Case study: a nanobody against a bacterial HTH asnC-type domain

The target is an HTH asnC-type domain-containing protein from Bacteria; domains of this family occur in bacterial transcription regulators. The binder is a nanobody of 113 residues, numbered sequentially along the chain.

Target sequence: MDKIDRQILTILSQNSKLTNKEIGAIIHLTGQAVGNRIAHLQQNGTIQRFKIEIKYSQTQFIRVFMDSNKYKDFEHFANAYQEVTAVYKVSGQACYLLVSHFAGNTLAEFIEALSKWARYSVETVIADKTVPVKIDDSFTN

Starting nanobody: QVQLQESGGGLVQPGGSLRLSCAASGTPGRLRGLGWYRQAPGKERELVASINSYNRTDYAESVEGRFTISRDNVKNTLYLQMNSLKPEDTAMYYCRDYVRNSWGQGTQVTVSS

Predicted structure:
């Protein structure tokens, strides 16, 4: 992956609705050259998929400590919930880290179900302190 | 508690097709994650296919390309379309609700000439 590919990825990560022509104007390439590079990045797996960033009203990080070897069945259980947007098998003390967005009473219902599978810890996000990445014209200079 | 009832099993020749159904009742809400399992005589129950509430699917290698799992959220029904059936697909087929850890009673599929 060269410098131009990294510039394309940075631009797309900020606004993936830009056309290939608009991206090309920023980095001084034709739209066709940008399109060819994006297609290659998709084909080689560097770009896995396009998705949107959603502002959720609630976010939880849930550590899961399995007492059994029924890992695949647990994964199906966890992935059954729309509110669970990520299921990571992790190293360390926990077996899984879940990212979830349960609201209202639905967290308690999920935790009751989860407790039948595993021990757990729940960290609910109080505030998101991430500083947003600013789009600037550094690529045009 | 959810009650699951499978149907659609039977005797079929190799290369034939069957469509299994699993009707859910007794649930106050929508089903979330569902799956089909099978158990051949003398073997452990094994996953065949699963589907979540986003229609994201997973298949056992032995059935990929031949079986299709689907769901009808209005009827609360899970389906398994089984094409190109082989003798090794002979088994009792069960549906499962992952959230409630509930199983149906099963439907027999027998593939023989």
């Amino acid at each position: 992956m060269d410098k131009i590919d990294r510039q394309i990825l940075t631009i797309l990560s900020q606004n993936s609705k830009l056309t290939n022509k608009e991206i090309g104007a920023i980095i001084h390439l034709t739209g066709q050259a940008v399109g060819n590079r994006i297609a290659h990045l998709q084909q080689n797996g560097t770009i896995q998929r396009f998705k949107i960033e959603i502002k959720y009203s609630q976010t939880q990080f849930i550590r899961v400590f399995m007492d059994s070897n029924k890992y695949k069945d647990f994964e199906h259980f966890a992935n059954a919930y729309q509110e669970v947007t990520a299921v990571y098998k992790v190293s360390g003390q926990a077996c899984y880290l879940l990212v979830s967005h349960f609201a209202g009473n639905t967290l308690a219902e999920f935790i009751e179900a989860l407790s039948k599978w595993a021990r757990y810890s729940v960290e609910t996000v109080i505030a998101d302190k991430t500083v947003p990445v600013k789009i600037d014209d550094s690529f045009t200079n | 508690q959810v009650q699951l009832q499978e149907s659609g099993g039977g005797l079929v020749q190799p290369g034939g097709s069957l469509r299994l159904s699993c009707a859910a009742s007794g649930t106050p809400g929508r089903l979330r994650g569902l799956g089909w399992y099978r158990q051949a005589p003398g073997k452990e129950r094994e996953l065949v296919a699963s589907i979540n509430s986003y229609n994201r699917t997973d298949y056992a290698e032995s059935v990929e390309g031949r079986f299709t799992i689907s769901r009808d959220n209005v009827k609360n029904t899970l389906y398994l379309q089984m094409n190109s059936l082989k003798p090794e697909d002979t088994a009792m087929y069960y549906c499962r609700d992952y959230v409630r850890n509930s199983w149906g009673q099963g439907t027999q599929v027998t593939v023989s000439s």

Every structure here is computed, and each change in binding reflects how a structure prediction model scores that variant's interface; nothing has been measured.

In the starting model, the nanobody sits over a target helix carrying D73, H76, N79 and A80, and the loop after it, with Y81, Q82 and E83. From CDR1, R32 lies against A80 and Y81 and forms a salt bridge with E83. Framework residue Y37 hydrogen-bonds to D73, and L47 rests on H76. In CDR2, S50 and D58 both contact H76, N52 hydrogen-bonds to the backbone of N79, and Y54 covers Q82. In CDR3, R96 pairs with D73, Y98 meets H76 and V99 meets Y81. This nanobody is the first baseline.

1. The first design combines two mutations, R to Y at position 32 in CDR1 and Y to Q at position 98 in CDR3. In the baseline, R32 touches A80 and Y81 and pairs with E83 of the target, while Y98 lies on H76. Predicted affinity is lower, and the baseline stays. The variant's own placement is too uncertain to list new contacts. A plausible reason is that tyrosine cannot supply the positive charge that faces E83, nor glutamine the aromatic ring beside H76, but the two effects are not separated.

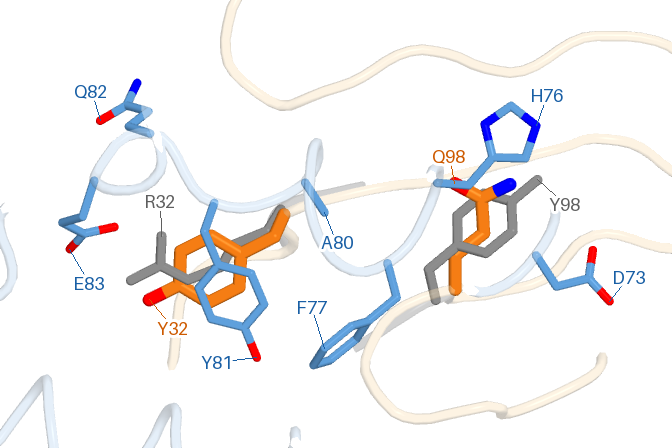
R32Y and Y98Q laid onto the earlier design's pose, near target residues H76, Y81 and E83; old side chains are gray, new ones orange and the target's residues blue. Dashes in these pictures mark polar contacts in a single prediction; some don't hold up in repeat predictions, and the text doesn't count them.

2. The next mutation is D to S at position 58, late in CDR2, where the aspartate lies against H76 of the target. By the score this design is inferior to the baseline, which is kept. The model gives no reliable position for S58. Serine is smaller and uncharged, so the loss probably reflects the missing acidic group next to the histidine.

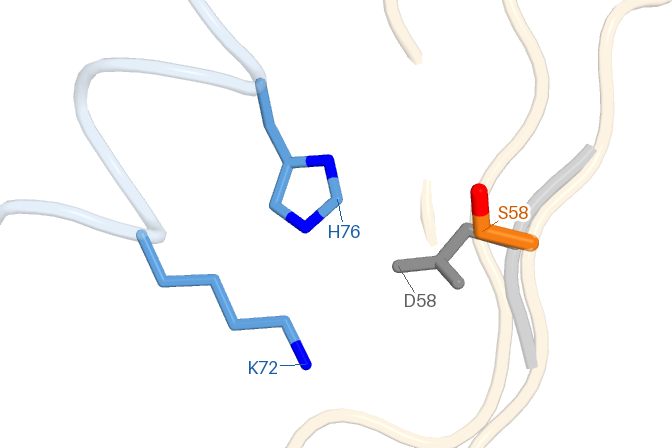
D58S laid onto the earlier design's pose, with target residues K72 and H76.

3. Here D becomes Y at position 58 and V becomes L at position 99. The aspartate contacts H76, and V99, in CDR3, contacts Y81. The pair is predicted to be harmful, so neither mutation is carried forward. No contacts can be assigned with confidence to Y58 or L99. Tyrosine adds bulk but no negative charge, which may be part of the problem; what the leucine contributes cannot be told.

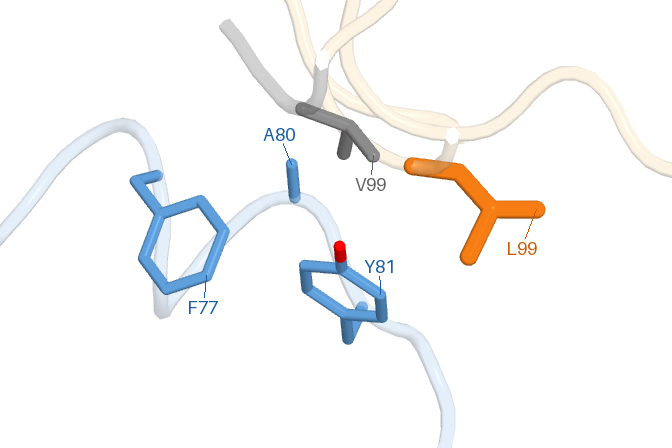
V99L, with target residues F77, A80 and Y81.

4. Position 28, in CDR1, changes from P to I. The proline has no steady contact with the target. The mutation is predicted to be harmless, with affinity essentially unchanged, and the baseline remains in place. The pose of I28 is uncertain, but a residue that starts without a partner on the target has little binding to lose.

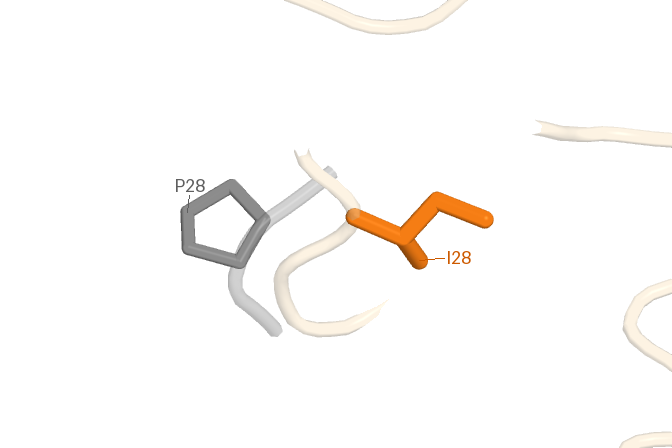
P28I, with no target residue close enough to be drawn.

5. Two CDR2 mutations come together: S to Q at position 50 and D to F at position 58. Both original residues meet H76, the serine through a hydrogen bond as well as direct packing. The design is expected to have reduced affinity, and the baseline is retained. Neither new side chain is placed reliably. Both are larger than the residues they replace, and phenylalanine also lacks the aspartate's charge, so crowding or lost polarity around H76 could explain the result.

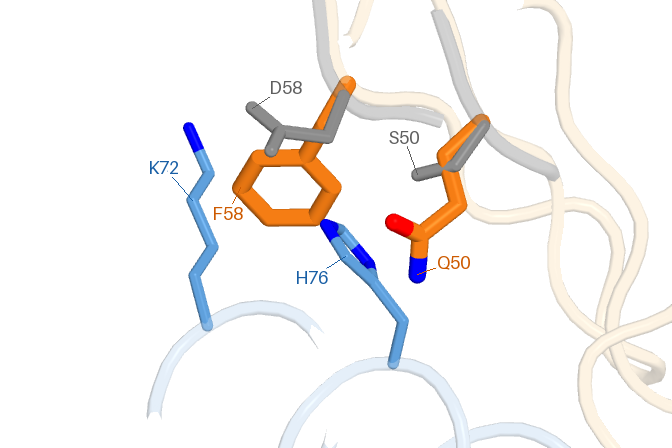
S50Q and D58F laid onto the earlier design's pose, with target residues K72 and H76.

6. Next comes Y to W at position 54 in CDR2, where the tyrosine covers Q82 in the target's loop. The score barely moves, and the baseline is unchanged. W54 still contacts Q82 and adds Y81, while the nearby N52 loses its hydrogen bond to the backbone of N79. The extra aromatic contact and the lost hydrogen bond may roughly cancel.

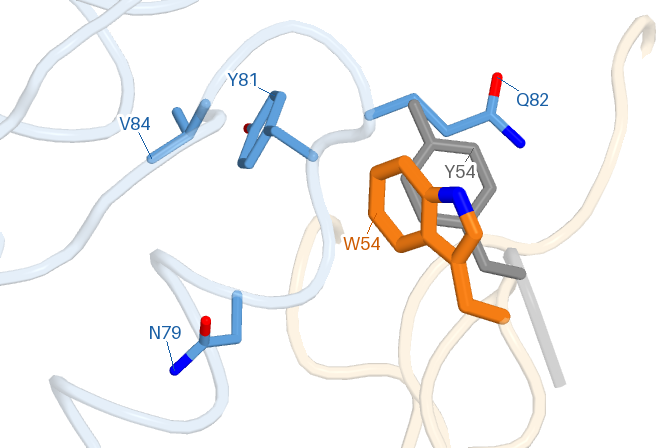
Y54W, with target residues N79, Y81 and Q82.

7. One position earlier in CDR2, S becomes W at position 53. The serine only grazes A80 and Q82. This design is superior by the score, a plain predicted gain, and becomes the new baseline. W53 spreads over A80, Y81 and Q82, even though N52 loses its hydrogen bond to N79 and Y54 its contact with Q82. The large aromatic surface of tryptophan probably outweighs those losses.

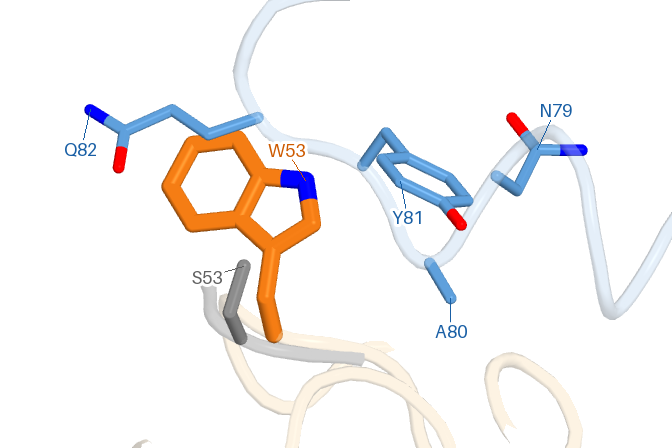
S53W, with target residues N79, A80, Y81 and Q82.

8. Position 30 in CDR1 changes from R to D, reversing the charge of a side chain that hydrogen-bonds to Q82 of the target. Predicted affinity is about the same, and the baseline stays as it is. D30 makes no steady contact with the target. The arginine's hydrogen bond therefore seems to contribute little to the predicted binding.

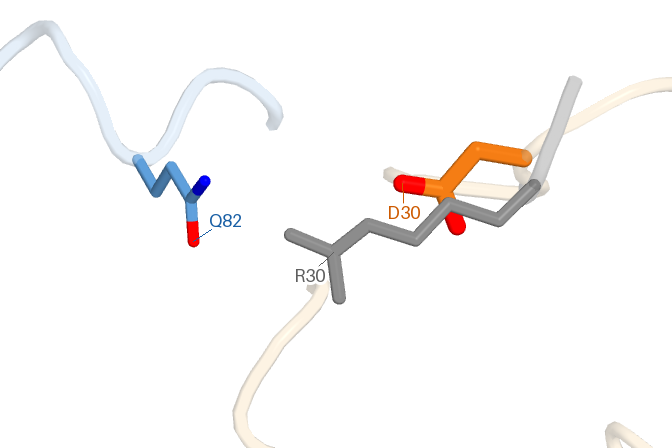
R30D, with target residue Q82.

9. This design joins G to E at position 33 in CDR1 with V to Y at position 99 in CDR3. The glycine lies at the edge of A80, and the valine contacts Y81. The result is a large predicted loss, and the baseline is kept. Neither new residue has a dependable pose. Both are much bulkier than the originals, so a clash with the closely fitted surface is possible, though the pair does not show which mutation matters more.

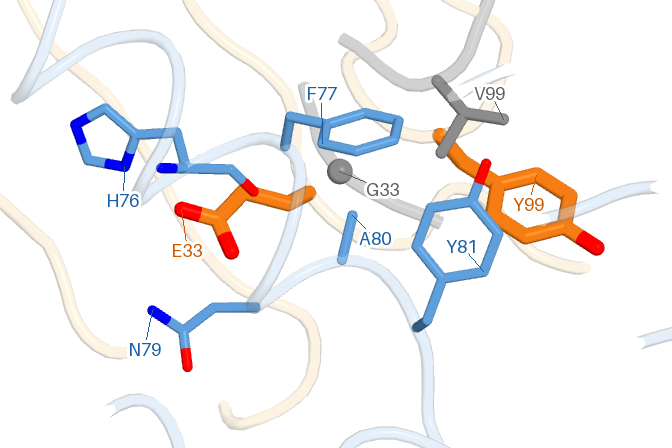
V99Y and G33E, with target residues H76, A80 and Y81.

10. Position 53 is revisited, this time from W to N. The tryptophan covers A80, Y81 and Q82. Affinity is predicted to fall, so W53 stays in the baseline. The model does not place N53 with confidence. Asparagine is small and polar, and it likely cannot replace the tryptophan's broad nonpolar surface.

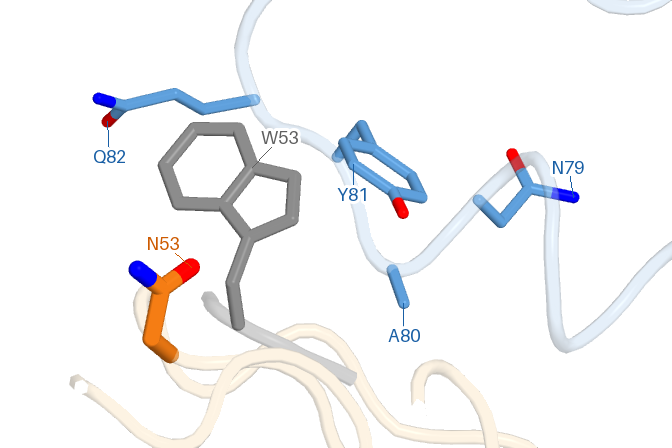
W53N, with target residues N79, A80, Y81 and Q82.

11. The same tryptophan, with the same three target contacts, is now changed from W to Q at position 53. This is predicted to be strongly harmful, and the baseline stands. Q53 has no trustworthy placement either. Glutamine is longer than asparagine but still polar and without a ring, which suggests that length alone does not meet the need here.

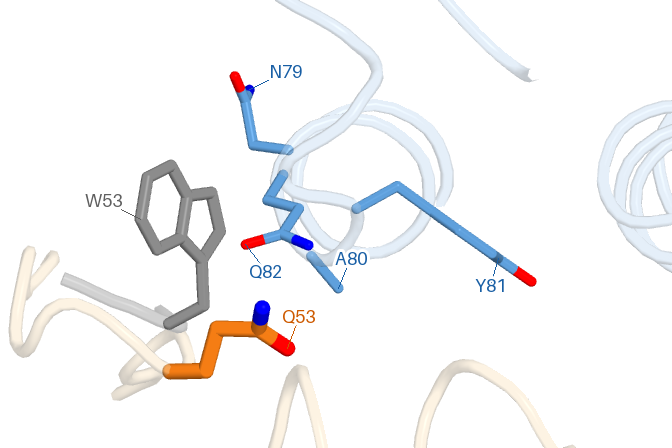
W53Q, with target residues N79, A80, Y81 and Q82.

12. R to T at position 32 is paired with Y to N at position 98. R32 touches A80 and Y81 and forms the salt bridge with E83, while Y98 now lies on both H76 and F77. The predicted loss is large, and both original residues are retained. The new side chains cannot be positioned reliably. Threonine lacks the arginine's charge and asparagine the tyrosine's ring, a likely but unseparated pair of causes.

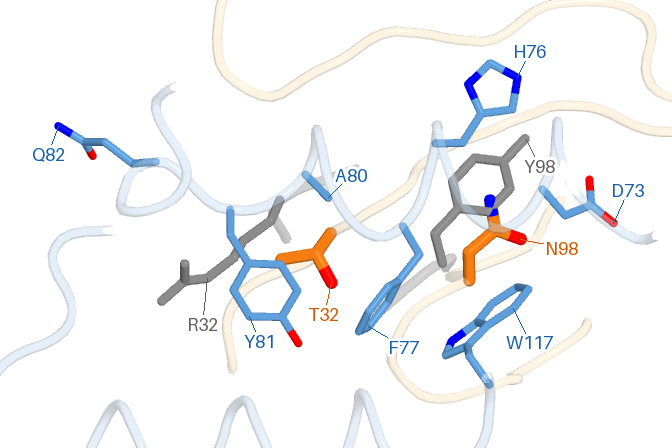
R32T and Y98N laid onto the earlier design's pose, with target residues H76, F77, Y81 and E83.

13. Y to S at position 54 in CDR2 is combined with N to K at position 101 in CDR3. In the current baseline neither original residue has a steady contact with the target. Predicted affinity is much higher, and the design becomes the new baseline. K101 hydrogen-bonds to the backbone of K116 and lies against W117, both on another target helix, while N52 regains its hydrogen bond to the backbone of N79. S54 touches nothing steadily. The contacts point to the lysine, but the two mutations are never tested apart.

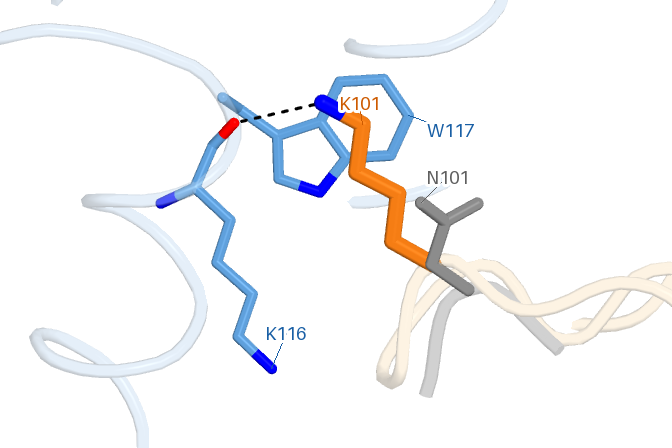
N101K, with target residues K116 and W117.

14. At position 96 in CDR3, R becomes F, removing the arginine that forms a salt bridge with D73 of the target. The mutation is predicted to be helpful, and F96 enters the baseline. The phenylalanine lies against W117. Around it, D58 gains a hydrogen bond to H76, and Y98 gains contact with D73 and a hydrogen bond from its backbone to W117. Aromatic contact with W117, together with these gains, probably more than repays the lost salt bridge.

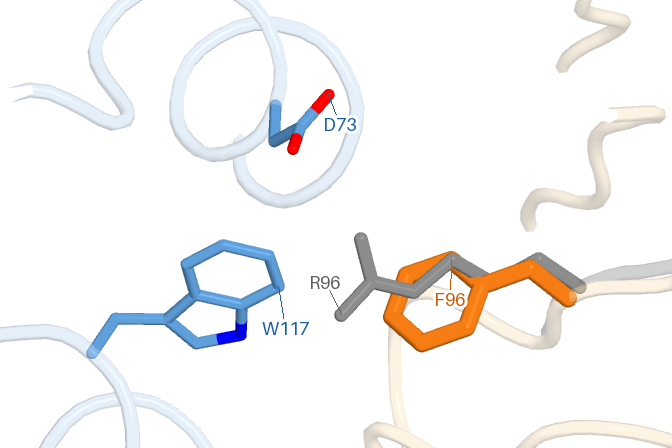
R96F, with target residues D73 and W117.

15. Position 53 changes once more, from W to H, where the tryptophan covers A80, Y81 and Q82. This design is inferior by the score, and the tryptophan is kept. H53 reaches the same three target residues, so the list of contacts does not explain the drop. Histidine's ring is smaller and more polar, which may make those contacts weaker.

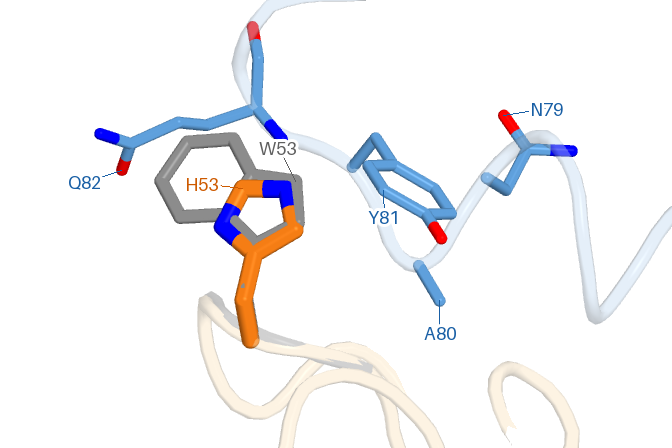
W53H, with target residues N79, A80, Y81 and Q82.

16. The last design pairs G to R at position 33 with D to T at position 58. The glycine lies at the edge of A80, and the aspartate both hydrogen-bonds to H76 and packs against it. The predicted loss is large, and the baseline holds. R33 now presses on H76, T58 hardly reaches it, and Y98 gains a hydrogen bond to it. In exchange, L47 and S50 lose their packing on H76, and N52 its hydrogen bond to N79. A bulky arginine in place of glycine may disturb this cluster, but the effects of the two mutations cannot be divided.

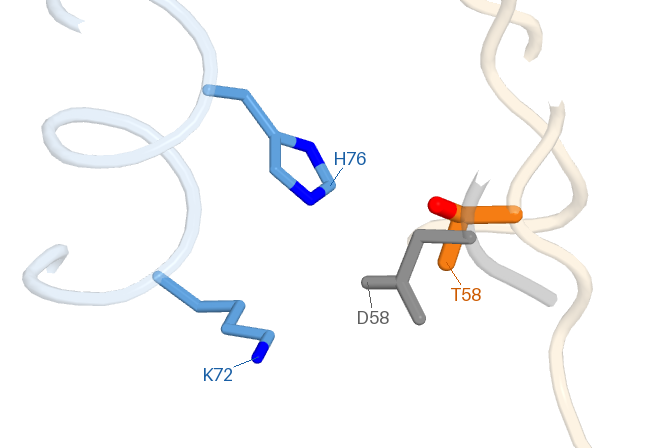
D58T, with target residues K72 and H76.

The best design overall is therefore the one reached with R96F, which also carries S53W, Y54S and N101K. Its predicted affinity is far higher than that of the starting nanobody.

Final nanobody: QVQLQESGGGLVQPGGSLRLSCAASGTPGRLRGLGWYRQAPGKERELVASINWSNRTDYAESVEGRFTISRDNVKNTLYLQMNSLKPEDTAMYYCFDYVRKSWGQGTQVTVSS

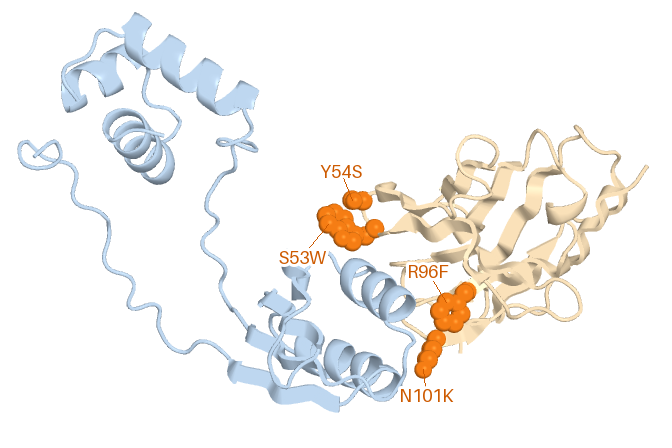
The whole final complex, with the target in pale blue, the binder in pale orange and the side chains that differ from the start as orange spheres.

What this target wants from a binder

The predictions favor a broad, nonpolar aromatic at position 53, over A80, Y81 and Q82. Tryptophan scores above serine, asparagine, glutamine and histidine there, so small or polar replacements are best avoided. Near H76, they favor keeping aspartate at position 58. Serine alone lowers the score, and tyrosine, phenylalanine and threonine do no better, though each of those was tried with a second mutation.

W117 offers a second area of contact. Phenylalanine at position 96 is favored over arginine, even at the cost of a salt bridge with D73. Lysine at position 101 reaches the same region and looks favorable, but its effect is not separated from that of serine at position 54.

Other lessons are more tentative. Keeping arginine at position 32, opposite E83, and tyrosine at position 98, beside H76, appears wise, but these two were only ever changed together. Glycine at 33, serine at 50 and valine at 99 also seem best left alone, since every design that enlarged them scored lower, always alongside another mutation. Positions 28 and 30 tolerate the single changes tried, so they offer little predicted gain but some freedom.